Student: The target is a fatty acid hydroxylase domain-containing protein from Myxococcota, possibly just one domain of it: MIGIPIGLVYSNACEWFIHRHVLHGQGRKKGSAWSFHWHEHHRLTRRHGFRDPNYERSMWGWHAQGKEALGVTMLAAAHLPLLPIAPFFTATVCYGAIRYHRAHKRAHLDPDWAREHLPWHYDHHMGPNQEANWCVTRPWFDHLMGTREPYAGTSREARDRARHSPGKTAC

The starting binder is a nanobody of 113 residues: DVQLVESGGGLVQPGGSLRLSCAASESIASFSLMAWYRQGPGEQRELVAVILSNGVADYADSVKGRFTISRDNAKNMVYLLMSNLRPEDTAVYYCNRDKYGPWGQGTQVTVSS

Where do they meet?

Tutor: Mainly along a helix near the target's C-terminus, carrying S155, E157, A158, R159, R161 and A162. The site also takes in G153 and P166 on either side, plus D112 and R115. Numbering runs sequentially along each chain, with no antibody scheme. All structures and outcomes here come from a structural model, so they are plausible predictions that no experiment has checked.

Student: Take V50W+Y100Q. The binder's V50, in CDR2, rests against target A158 and A162, while Y100, in CDR3, has no stable contact. What happens?

Tutor: Predicted binding is much weaker, and the model cannot place the mutant reliably. Tryptophan may be too bulky to lie against two alanines on a helix face, but the mutations come together, so neither can take the blame alone.

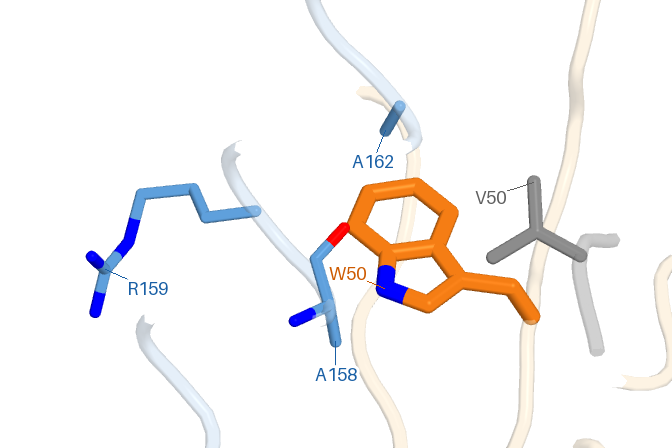
V50W is shown beside target A158, R159 and A162, with the old side chain gray, the new one orange and target residues blue, as in all the close-ups. Throughout, dashed lines are the polar contacts of just the one model drawn; the description keeps to bonds found in a majority of the models.

Student: What about S32P? This CDR1 serine hydrogen-bonds to target D112 and R161 and touches R115.

Tutor: The mutant ranks lower than the starting design, and its position on the target is uncertain. Proline has no hydroxyl to make those bonds and also constrains the backbone, either of which could explain the loss.

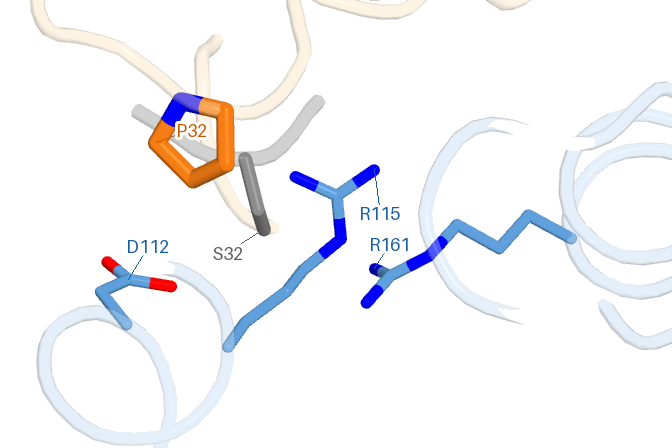
S32P is shown with target D112, R115 and R161.

Student: In CDR2, N54 hydrogen-bonds to the backbone of target G153. How does N54R do?

Tutor: It is far less likely to bind, by the model, which finds no convincing arrangement for the pair. Arginine can donate hydrogen bonds, but it is probably too long to make this one from the same place.

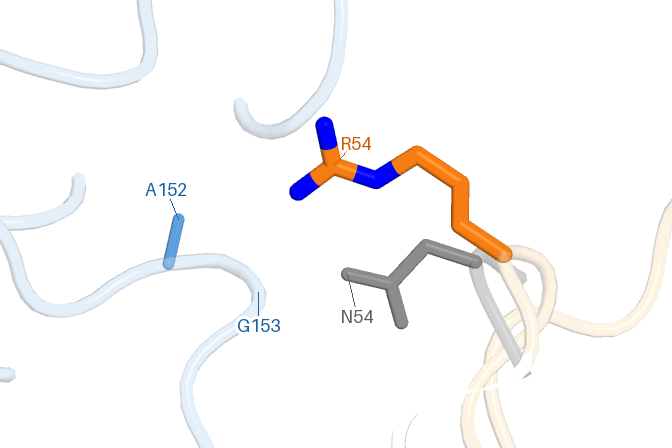
N54R is shown with target A152 and G153.

Student: And N54L+Y100F? That changes the same bond partner for G153, along with the tyrosine that has no stable contact.

Tutor: This pair is predicted to weaken binding, with no dependable placement. Leucine is close to asparagine in size, but its side chain cannot hydrogen-bond. That is a plausible cause, although a contribution from Y100F cannot be excluded.

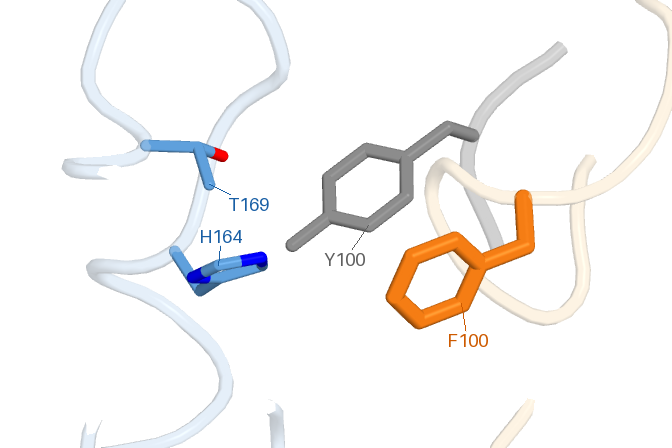
Y100F, overlaid on the earlier design's pose, is shown with target H164 and T169.

Student: L52, also in CDR2, lies against target G153, E157 and A158. What does L52M do?

Tutor: The mutant is inferior by the score, and the model is unsure where it sits. Both residues are hydrophobic, so shape may be the issue: branched leucine could fit this patch better than the longer, more flexible methionine.

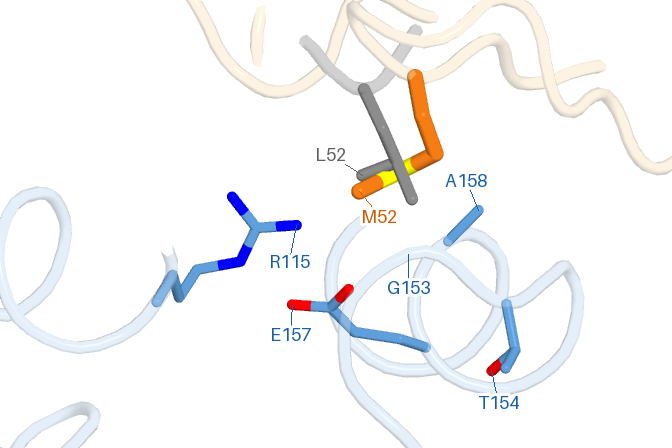
L52M is shown with target R115, G153, T154, E157 and A158.

Student: How about V50T, at the valine that covers target A158 and A162?

Tutor: It ranks far lower, again without a trustworthy placement. Threonine keeps valine's shape but swaps a methyl for a hydroxyl, and alanine side chains offer that hydroxyl no partner. Together with the tryptophan mutant, this suggests the position needs to be both compact and nonpolar.

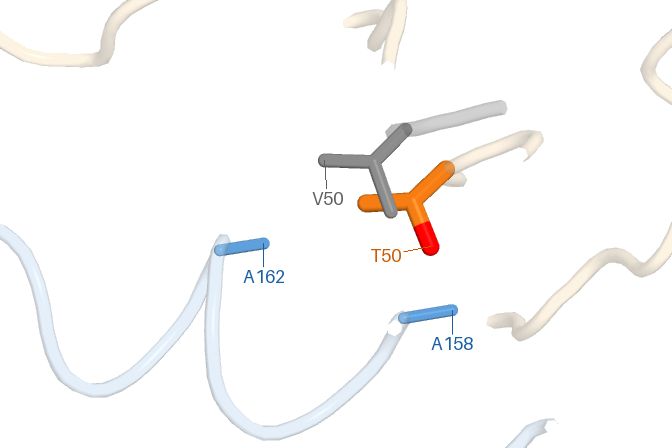
V50T is shown with target A158 and A162.

Student: K99 sits in CDR3 with no lasting hold on the target. What comes of K99P?

Tutor: Predicted binding is stronger, so this becomes the current lead. P99 lies against target A162, R163 and S165, and the binder shifts. Its framework Y37 gains a hydrogen bond to the backbone of A162, D58 forms a salt bridge with R159, and Y100 reaches S165. In exchange, S32 loses touch with target R115, L52 with E157, and D58 with A158.

Proline may steady the loop while supplying a small nonpolar surface. Removing a positive charge near an arginine-rich helix could also help.

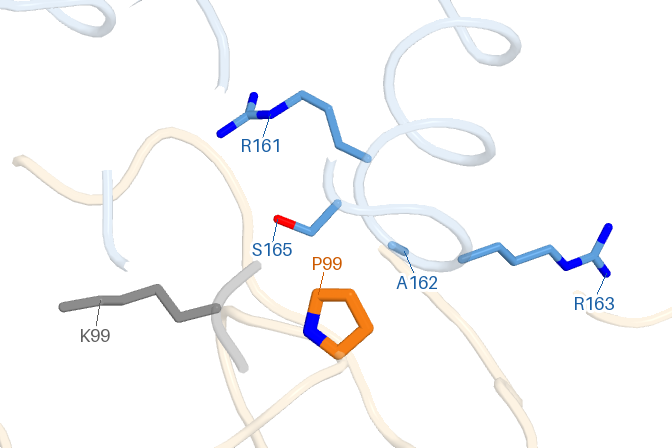
K99P is shown with target R161, A162, R163 and S165, the old binder overlaid on the new pose.

Student: With K99P carried forward, N54 still bonds to the backbone of target G153. What does N54A give?

Tutor: A mutant far inferior to the current lead by the score, with no clear way of sitting on the target. Alanine is unlikely to crowd anything, so this points to the loss of the amide and its hydrogen bond.

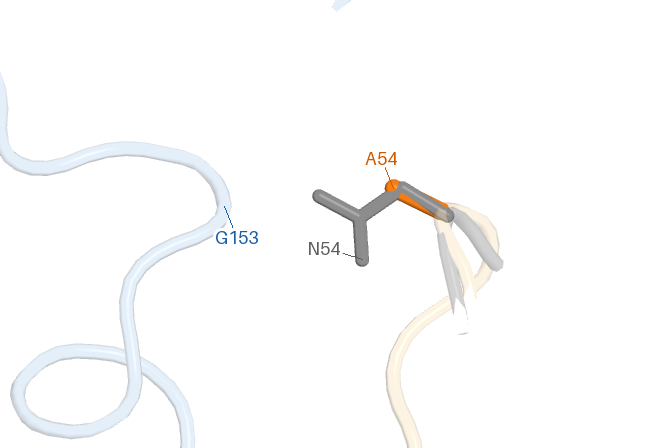
N54A is shown with target G153.

Student: In the current lead, CDR2's V56 rests on target T154 and S155. How does V56N fare?

Tutor: It is predicted to weaken binding greatly, and the complex becomes uncertain. Threonine and serine might look like good partners for an amide, but valine probably serves by fitting closely against their carbon atoms and backbone. Asparagine is more polar, differently shaped and costlier to strip of water.

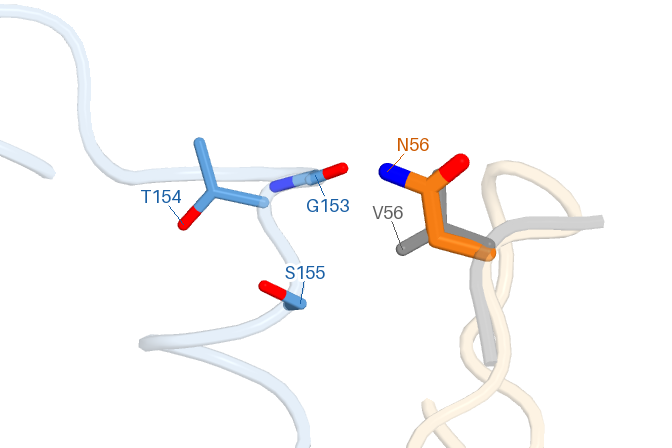
V56N, overlaid on the earlier design's pose, is shown with target G153, T154 and S155.

Student: In the current lead, S32 hydrogen-bonds to target R161. What about S32D?

Tutor: That mutant is more likely to bind, by the model, and takes over as the current lead, carrying S32D+K99P. D32 makes a salt bridge with R161. A charged pairing probably holds the arginine better than a neutral hydroxyl does, whereas proline offers neither.

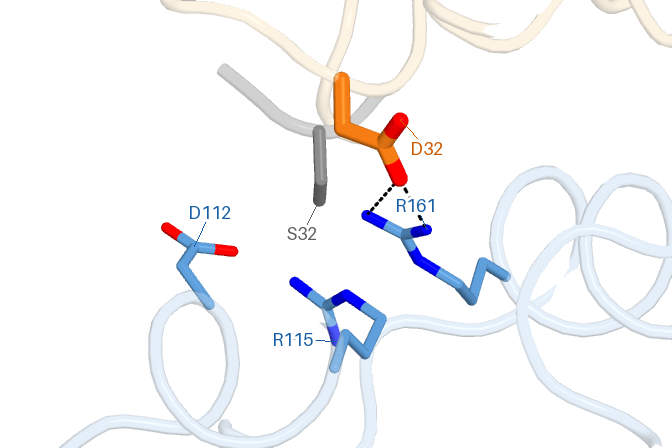
S32D is shown with target D112, R115 and R161.

Student: A57, in CDR2, only grazes target S155. What is the effect of A57V?

Tutor: Predicted binding is about the same, so the current lead stays. V57 still just brushes S155, and the binder's framework L47 loses a contact with target R163. The extra methyl groups apparently find little to engage.

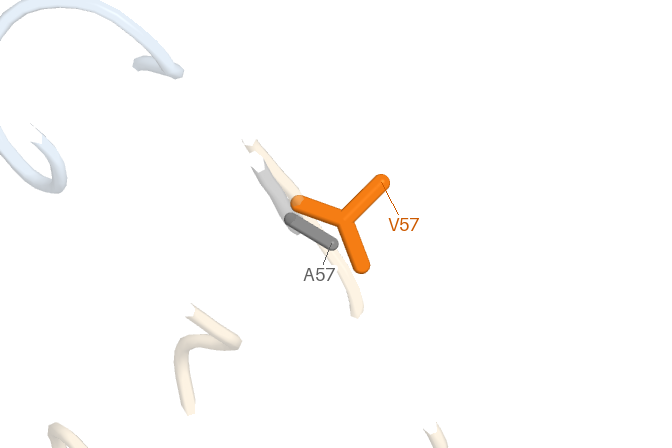
A57V is shown, with no target residue close enough to draw.

Student: And S53N? That CDR2 serine makes no consistent contact with the target.

Tutor: It ranks about level with the current lead and is not kept. N53 makes no consistent contact either. Although it lies between L52 and N54, this side chain seems to play little part in the interface.

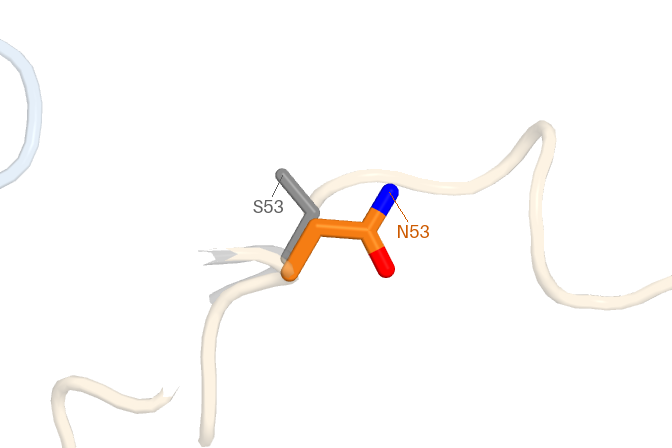
S53N is shown, with no target residue within drawing range.

Student: What about A57V+D98N? A57 grazes target S155, and D98, in CDR3, is only just in touch with S165.

Tutor: The pair is superior by the score, and both mutations join the current lead. V57 remains at the fringe of S155, while N98 lies against target A170. The binder's Y100 trades its packing against S165 for a hydrogen bond to that residue's backbone, D32 adds a salt bridge with R115, and L47 loses its contact with R163.

Since A57V alone makes little difference, D98N is the likelier source of the gain, though the two could cooperate. A neutral amide may settle against the target's tail more easily than a charged carboxylate.

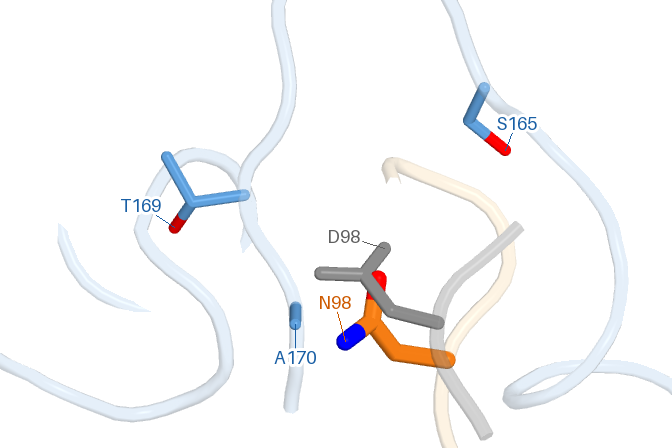
D98N is shown with target S165, T169 and A170.

Student: N54 keeps its bond to the backbone of target G153 in this lead. How does N54T compare?

Tutor: Predicted binding is weaker. T54 has no stable contact with the target, perhaps because its hydroxyl sits too close to the binder's own backbone to reach G153. With arginine, leucine and alanine, that suggests the bond depends on asparagine's length as well as its polarity.

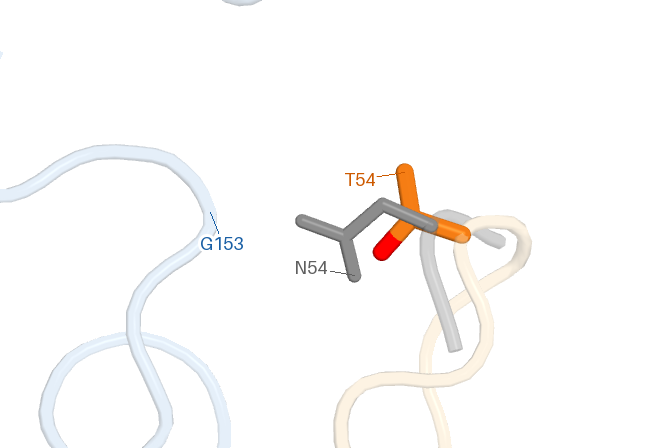
N54T is shown with target G153.

Student: L33, in CDR1, lies against target R161 and A162. What does L33M do?

Tutor: It ranks lower than the current lead. M33 touches the same two residues, so the contacts do not explain the drop. Methionine's greater flexibility is one possible cost.

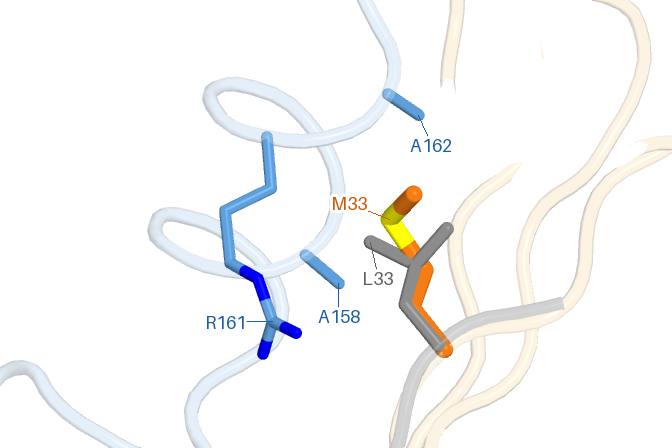
L33M is shown with target A158, R161 and A162.

Student: Which design comes out best overall?

Tutor: The one carrying S32D+A57V+D98N+K99P. It ranks far higher than the start, and the model is confident about its interface. Its sequence is: DVQLVESGGGLVQPGGSLRLSCAASESIASFDLMAWYRQGPGEQRELVAVILSNGVVDYADSVKGRFTISRDNAKNMVYLLMSNLRPEDTAVYYCNRNPYGPWGQGTQVTVSS

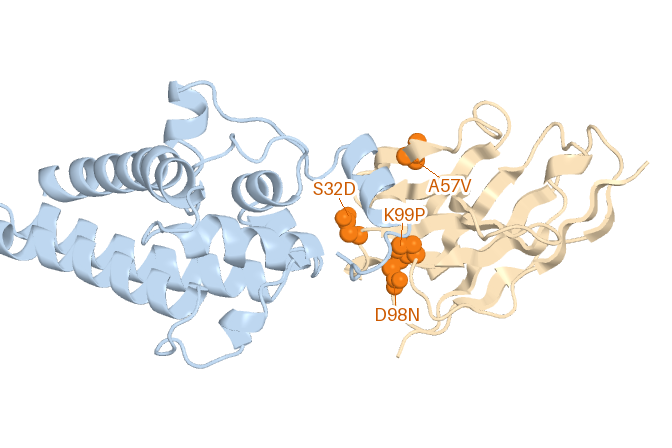
The whole final complex is shown with the target pale blue, the binder pale orange and the side chains that differ from the start as orange spheres.

Student: So what does this target want from a binder?

Tutor: The predictions favor compact, branched, nonpolar side chains along its helix and the residues just before it. The binder's V50 covers target A158 and A162, L33 meets R161 and A162, L52 meets G153 and A158, and V56 meets T154 and S155. Asparagine is favored at binder position 54, bonding to the backbone of G153.

They also favor acidic partners for the target's arginines: D32 for R115 and R161, despite the like charge of nearby target E157, and D58 for R159. In CDR3, proline at 99 and probably neutral asparagine at 98 suit the stretch from A162 to A170. The binder's Y37 and Y100 bond to the target backbone at A162 and S165, though neither is tested alone. Binder positions 53 and 57 tolerate the modest changes tried.

The predictions argue against polar replacements at 50 or 56, methionine at 33 or 52, proline at 32, giving up N54 and, less certainly, a bulky ring at 50.